Single swaps in a minibinder against ribonuclease VapC

The target is the bacterial ribonuclease VapC.

Target sequence: MMMTDSGFWVALVNPDDHHHATALDALSAINEPLITTYPVITEVCHLLLKRRGIQSMLAFVESYRQEAFSVFQINDAKHKDPIVTLMQQYADLPMDFADASLVLLAESLGHGRILSTDKRDFHTYRWKNHYPFFNMLPV

Starting binder sequence: MKLTDKQFEEIAEVLQKDGSKQAYALYGILAEAMANEEGVDEKKLKKLYKEHPDRMKKIFKEVEKYLNQ

Here is the predicted structure of the unmutated complex.
């Protein structure tokens, strides 16, 4: 499964986004299912509502209903301490909660393959504290 | 073969710069080995090389300099 961040989804669904053409091209090159996290979905909904309005946000939520992507669920008992540790470790960037959730997803998948518009941050983050991400979105 | 964390980090940088589907596939083979604390899956590696010999030859030429560290 290919991970996706908030910037990728905003770029994909907003034709005026600077990365729109790049996001479409990257999606067409992928032959595997997409996956994200609920914090990412929440952030995409917020950004689309703010920047595009209600119809854009509802279209994204419809694609969620239609299973355009899978969703990784954070396990509260297992993941709360690692999330806090990650956000403290990367406090200088900073790492937000959505980014922390994607690092946990990488650890659950056993790889760091991602479509992200945040090249700098995902070039800096490590899964299992050591392993680089691989960003399929050219920027 | 078994990679160190430093070797994997440096090789991942080379693969990221390449950006091809073959570099993406190689990253996945290496990441699986690192995540499981195992050697590289030689069957998957041979299959990838056999299916894409010219691209993989080019990629390994760039990667090999980090294998000797």
């Amino acid at each position: 499964m290919m991970m996706t961040d908030s910037g990728f989804w905003v770029a994909l669904v907003n034709p005026d986004d600077h990365h729109h053409a790049t996001a479409l091209d990257a999606l067409s090159a992928i032959n595997e299912p997409l996956i994200t996290t609920y914090p990412v979905i929440t952030e995409v909904c917020h950004l689309l509502l703010k920047r595009r309005g209600i119809q854009s946000m509802l279209a994204f939520v419809e694609s969620y209903r239609q299973e355009a992507f899978s969703v990784f669920q954070i396990n509260d008992a297992k993941h709360k301490d690692p999330i806090v540790t990650l956000m403290q470790q990367y406090a200088d960037l900073p790492m937000d909660f959505a980014d922390a959730s994607l690092v946990l997803l990488a650890e659950s998948l056993g790889h760091g393959r991602i479509l992200s518009t945040d090249k700098r941050d995902f070039h800096t983050y490590r899964w299992k504290n050591h392993y680089p991400f691989f960003n399929m979105l050219p920027v | 073969m078994k990679l160190t964390d430093k070797q994997f980090e440096e090789i991942a940088e080379v693969l990221q710069k390449d950006g091809s589907k073959q570099a993406y596939a190689l990253y996945g083979i290496l990441a699986e080995a690192m995540a499981n604390e195992e050697g590289v899956d030689e069957k998957k590696l041979k299959k990838l090389y056999k299916e894409h010999p010219d691209r993989m030859k080019k990629i390994f030429k760039e990667v090999e300099k980090y294998l000797n560290q």

All structures and changes in binding described here are predicted, not measured.

The first design carries G28T in helix 2 of the binder and is more likely to bind than the starting sequence, by the model. Glycine only grazes target R113, whereas threonine rests against that arginine and forms a hydrogen bond with it. The gain probably comes from placing a small polar side chain where there was none. This design becomes the reference, the running best on which further swaps are made.

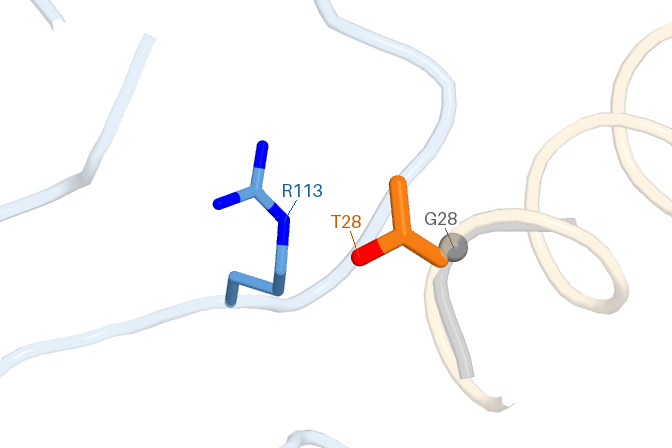
G28T beside target R113, with the old side chain in gray, the new one in orange and the target in blue. In every panel, a dashed line is a polar contact in that particular model; only those that persist from model to model count as bonds in the text.

Y24A, one turn earlier in helix 2, makes predicted binding far more likely. Alanine touches target F134 and M136, as the tyrosine does in the reference. Nearby, binder Y27 gains contact with target F133, and binder T28 with target H111, which suggests that removing the bulky ring lets the helix settle more closely. The swap is kept, and the reference is now Y24A/G28T.

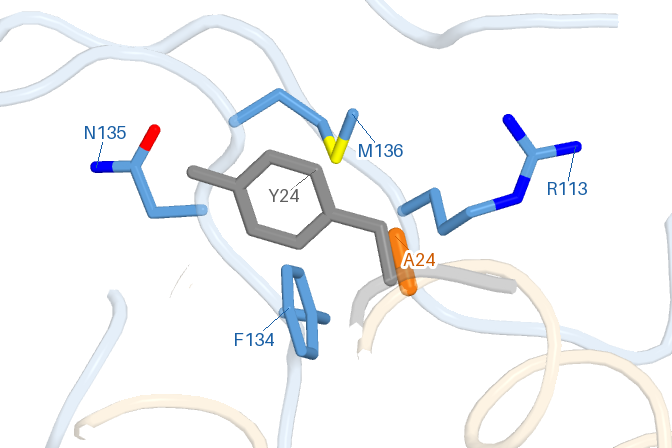
Y24A with target R113, F134, N135 and M136.

With A31Y in helix 2, the design is far less likely to bind, by the model. The alanine methyl group fits against target H111 and W127, while the tyrosine variant cannot be placed reliably on the target. There is probably too little room here for an aromatic ring, and A31 stays.

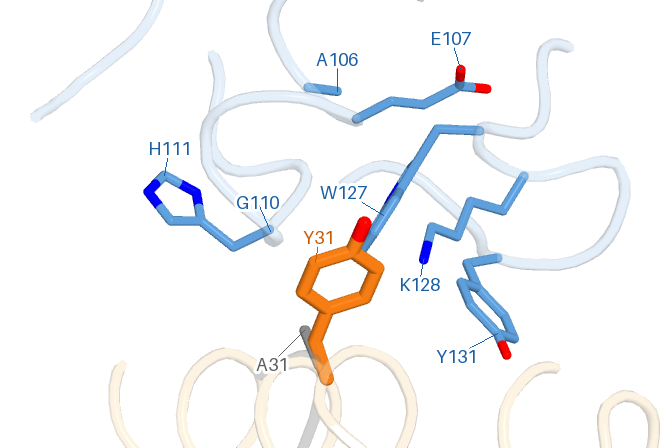
A31Y overlaid on the reference pose, with target residues including G110, H111, W127 and K128.

The model rates M34I, further along helix 2, as much less likely to bind. Both side chains touch target Y131. Elsewhere, binder Y27 loses its packing against target P132, and binder E13 gains a salt bridge to target R126. The stiffer, branched isoleucine may fit the Y131 ring less well than flexible methionine, which is retained.

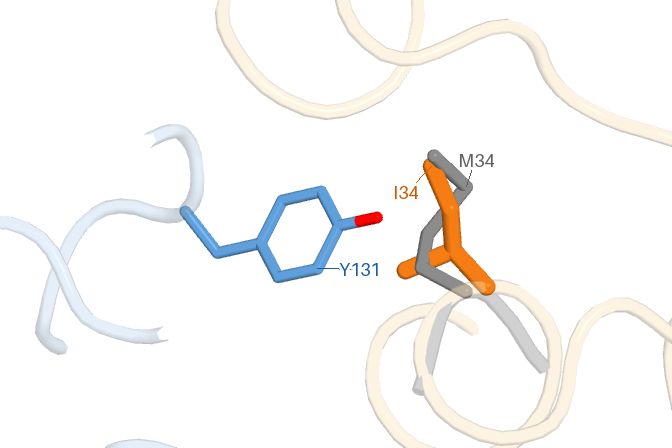
M34I next to target Y131.

Y27A, in the middle of helix 2, sharply lowers the predicted likelihood of binding. In the reference, this tyrosine lies against target G112, R113, P132, F133 and F134, and it forms hydrogen bonds with W127 and the backbone of G112 and P132. A methyl group can replace neither the ring nor its hydroxyl, which probably explains why no dependable complex emerges. The swap is dropped.

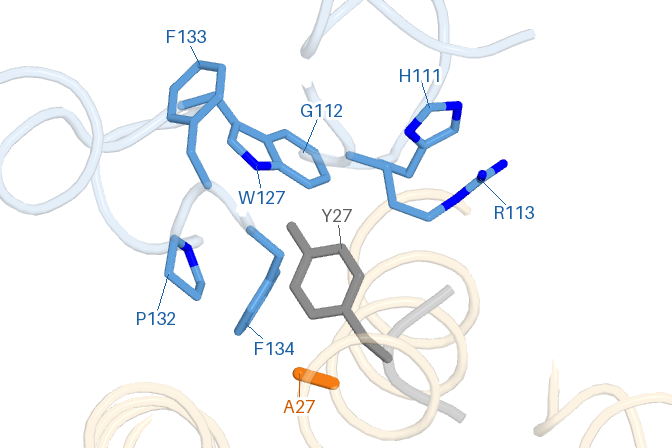
Y27A among target H111, G112, R113, W127, P132, F133 and F134.

The Y27N design is also far less likely to bind, by the model, and is set aside. Its position on the target is uncertain. Asparagine can form hydrogen bonds, but it is presumably too short to reach the tyrosine's partners and too small to fill the same space.

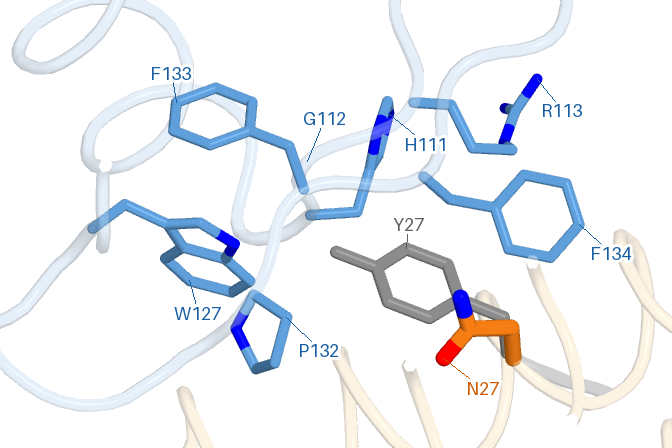
Y27N overlaid on the reference pose, with target residues including G112, W127 and P132.

M34L leaves the binder much less likely to bind in the prediction, so methionine stays. Leucine still touches target Y131, and no other contact changes, so the contacts do not explain the loss. Taken with M34I, the result suggests that this position needs the shape or reach of an unbranched chain as well as hydrophobicity.

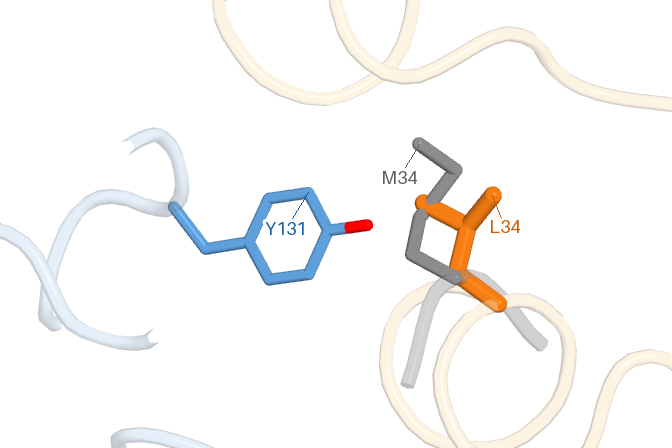
M34L next to target Y131.

With E9L, in helix 1, the modelled likelihood of binding is about the same. The glutamate forms a salt bridge with target R126 and touches P132, whereas leucine lies against both without any charge pairing. Nonpolar contact may make up for the salt bridge, or the bridge may contribute little. The reference keeps E9.

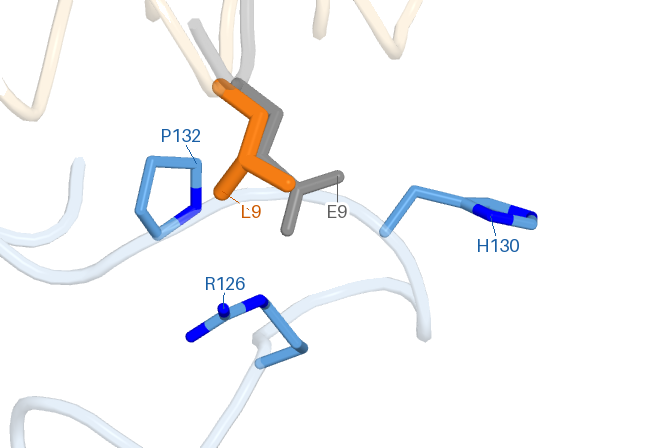
E9L with target R126, H130 and P132.

Q22E, early in helix 2, gives a design that is more likely to bind, by the model. Neither glutamine nor glutamate makes a lasting contact with the target, so the interface offers no direct explanation. A negative charge near the start of a helix can stabilize it, which is one possible cause. The swap is carried forward, making Q22E/Y24A/G28T the reference.

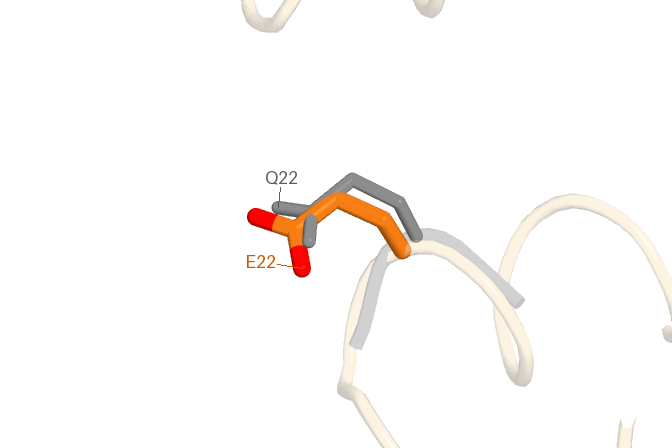
Q22E on the binder, with no target residue near enough to be drawn.

Predicted binding becomes far less likely with F8L in helix 1. Leucine touches target Y131 and P132, as phenylalanine does, but the surrounding contacts shift. Binder D5 gains a hydrogen bond to target H130, and target Y131 gains a backbone hydrogen bond with binder M34 and contact with binder A35. Meanwhile, binder A31 and A35 lose their contacts with target H111 and G110, respectively. The phenyl ring may help seat both helices, and it is retained.

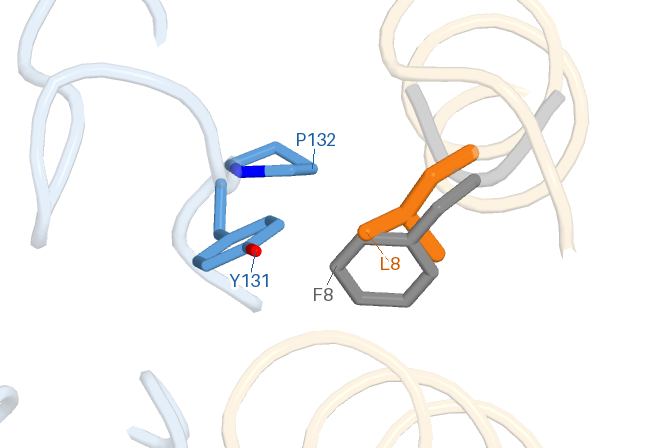
F8L against target Y131 and P132.

F8Y, which adds a hydroxyl to that ring, is likewise much less likely to bind, by the model. Contact with target Y131 and P132 persists, so the cause is not evident from the contacts. The hydroxyl may be crowded, or buried without a hydrogen-bond partner. The reference is unchanged.

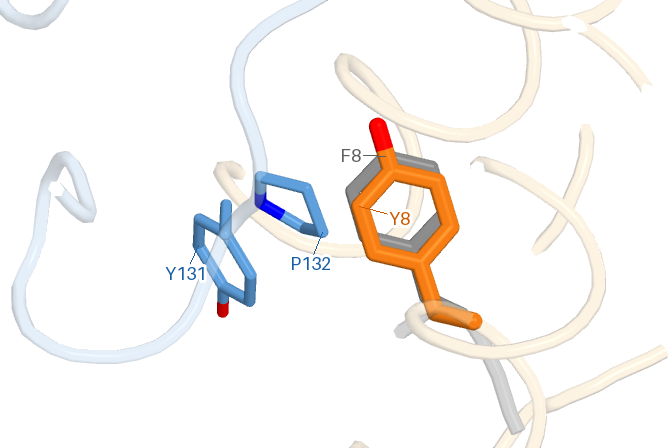
F8Y against target Y131 and P132.

The L15F design, altered in helix 1, is predicted to be less likely to bind and is not kept. Either side chain meets target F134. With phenylalanine, binder E9 loses contact with target P132 and binder Q16 with target F134, although binder M34 gains a backbone hydrogen bond to target Y131. The larger ring may nudge helix 1 away from the surface.

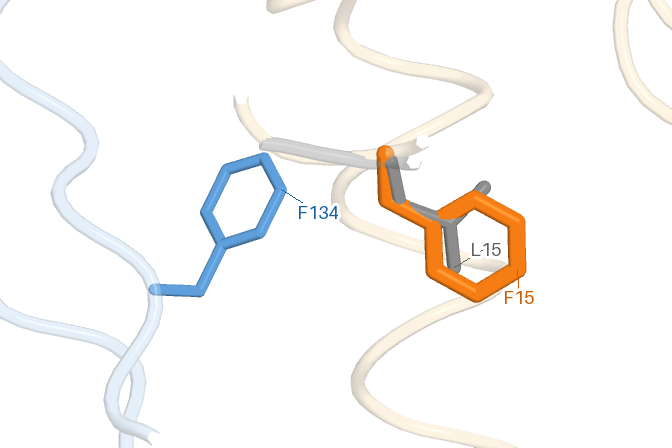
L15F beside target F134.

Y27E makes binding far less likely, by the model, and is discarded. No reliable arrangement of the two proteins is found. Glutamate would bring a charge among target W127, P132 and F134 while giving up the ring's broad contact, a cost that nearby target R113 apparently cannot offset.

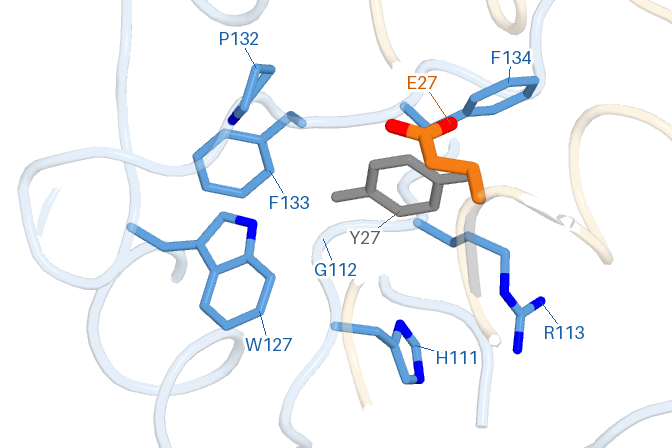
Y27E overlaid on the reference pose, with target residues including R113, W127, P132 and F134.

The model finds E9I about as likely to bind as the reference, which stays as it is. Isoleucine gives up the salt bridge to target R126, keeps contact with P132 and reaches H130, while binder D5 loses its own contact with that histidine. As with E9L, the salt bridge appears replaceable by nonpolar contact.

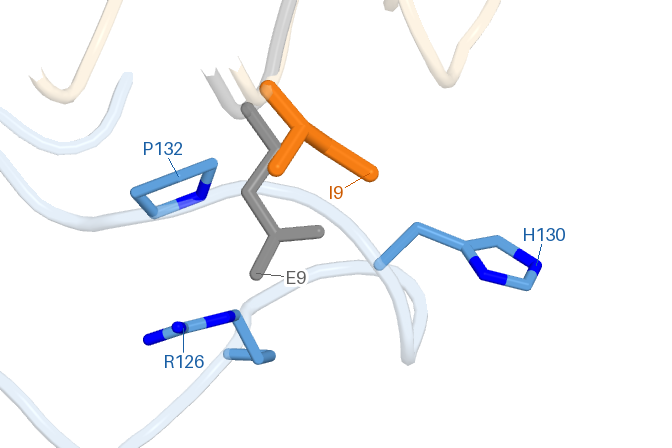
E9I with target R126, H130 and P132.

F8E produces a large fall in the computed likelihood of binding and is not adopted. The phenylalanine covers target Y131 and P132, whereas the glutamate variant has no trustworthy placement. A carboxylate is probably a poor partner for these largely nonpolar rings, and the leucine and tyrosine results suggest that exact shape matters too.

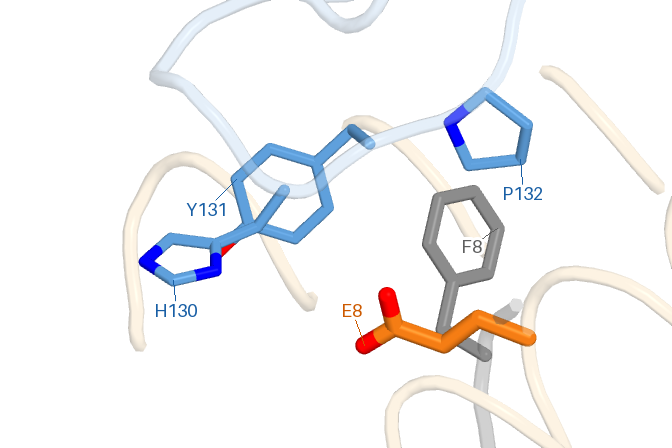
F8E with target H130, Y131 and P132.

With T28D, the design is far less likely to bind, by the model. Aspartate lies against target R113 and forms a salt bridge in place of the threonine's hydrogen bond, and binder A23 gains contact with target F134. However, the threonine's contact with target H111 is lost. The charge pair may not repay that loss and the cost of stripping water from a carboxylate, so T28 remains.

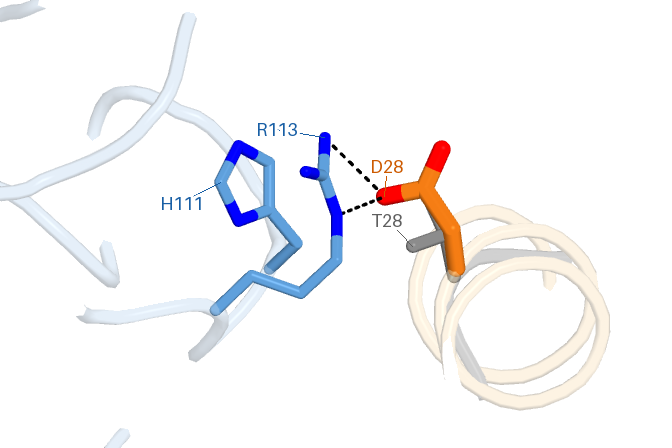
T28D with target H111 and R113.

A12M, in helix 1, is rated much less likely to bind by the model. Alanine touches only target P132, and methionine extends to F134 as well. Binder K21 gains contact with target A29 and binder M34 a backbone hydrogen bond to target Y131, but binder E9 loses target P132. Despite the added contacts, the long side chain may act as a wedge where the helix needs to lie close. Alanine is kept.

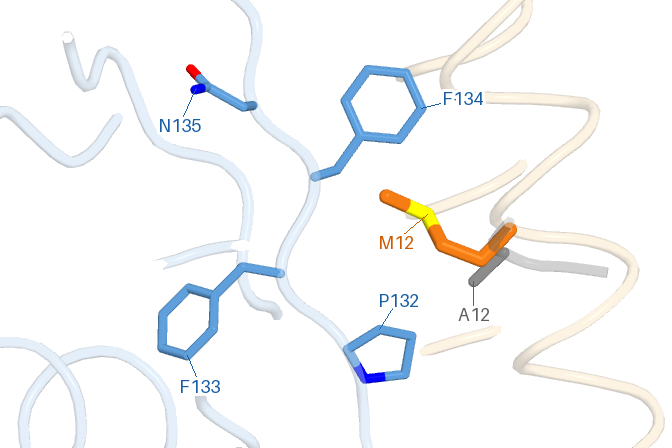
A12M along target P132, F133, F134 and N135.

A24V makes the design less likely to bind in the prediction and is not carried forward. Valine keeps target F134 and M136 and adds R113, but binder Y27 loses target F133 and binder T28 loses target H111. These are the same contacts that appear with Y24A, supporting the inference that bulk at position 24 holds the neighboring residues off the target.

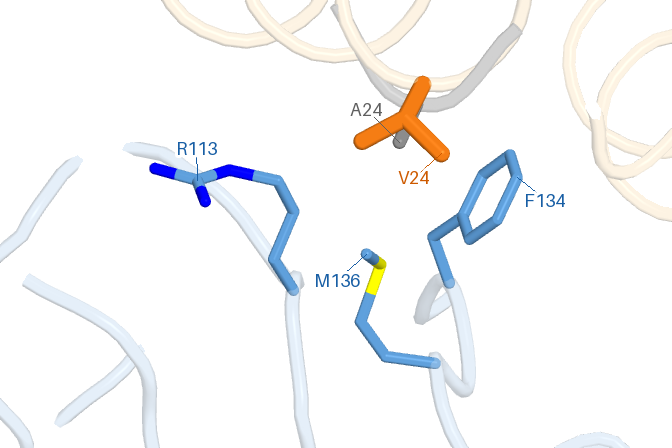
A24V with target R113, F134 and M136.

The Y27I design is far less likely to bind, by the model, and the tyrosine stays. The complex cannot be predicted with confidence. Isoleucine is hydrophobic but has neither a flat ring nor a hydroxyl. Together with the alanine, asparagine and glutamate results, this suggests that the site needs broad packing and hydrogen bonding from the same side chain.

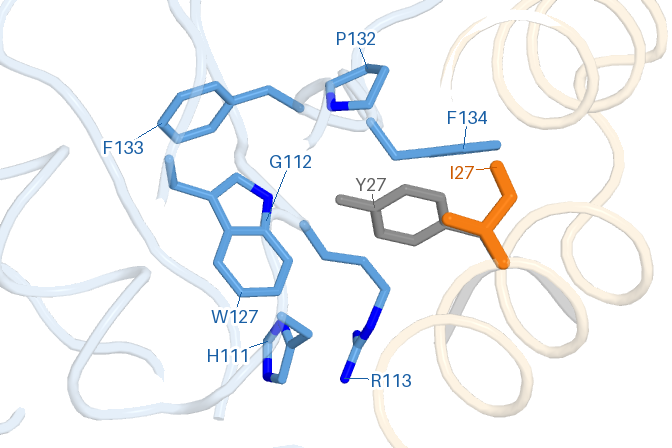
Y27I overlaid on the reference pose, with target residues including G112, R113, W127 and P132.

The best design overall is Q22E/Y24A/G28T. By the model, it is far more likely to bind than the starting binder, and its interface is predicted with confidence.

Final binder sequence: MKLTDKQFEEIAEVLQKDGSKEAAALYTILAEAMANEEGVDEKKLKKLYKEHPDRMKKIFKEVEKYLNQ

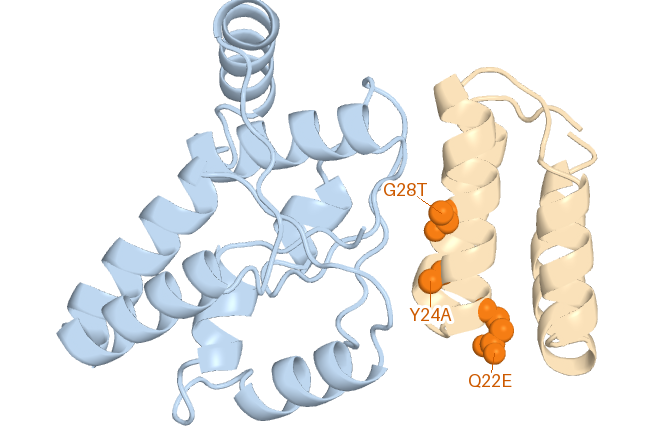
The final complex, with the target in pale blue, the binder in pale orange and the side chains that differ from the start as orange spheres.

The predictions favor a binder whose two helices lie close against the target loops spanning G110 to R113 and R126 to M136. Binder Y27 is central, joining both loops through packing and hydrogen bonds, and every replacement tried there is strongly disfavored. Phenylalanine is favored at binder position 8, against target Y131 and P132, and methionine at position 34, against target Y131. Even conservative swaps at these two positions carry a large predicted cost.

Around these anchors, the predictions favor compact side chains on the binder: alanine at 12, 24 and 31, leucine over phenylalanine at 15, and threonine at 28, where it touches target H111 and forms a hydrogen bond with target R113. Binder position 9 accepts glutamate, leucine or isoleucine about equally, and glutamate is preferred to glutamine at 22 without any steady target contact. The changes to avoid are added bulk where the helices approach the target closely, a negative charge at binder positions 8, 27 or 28, and altered shape at the anchors, even when a swap preserves the old contacts or adds new ones.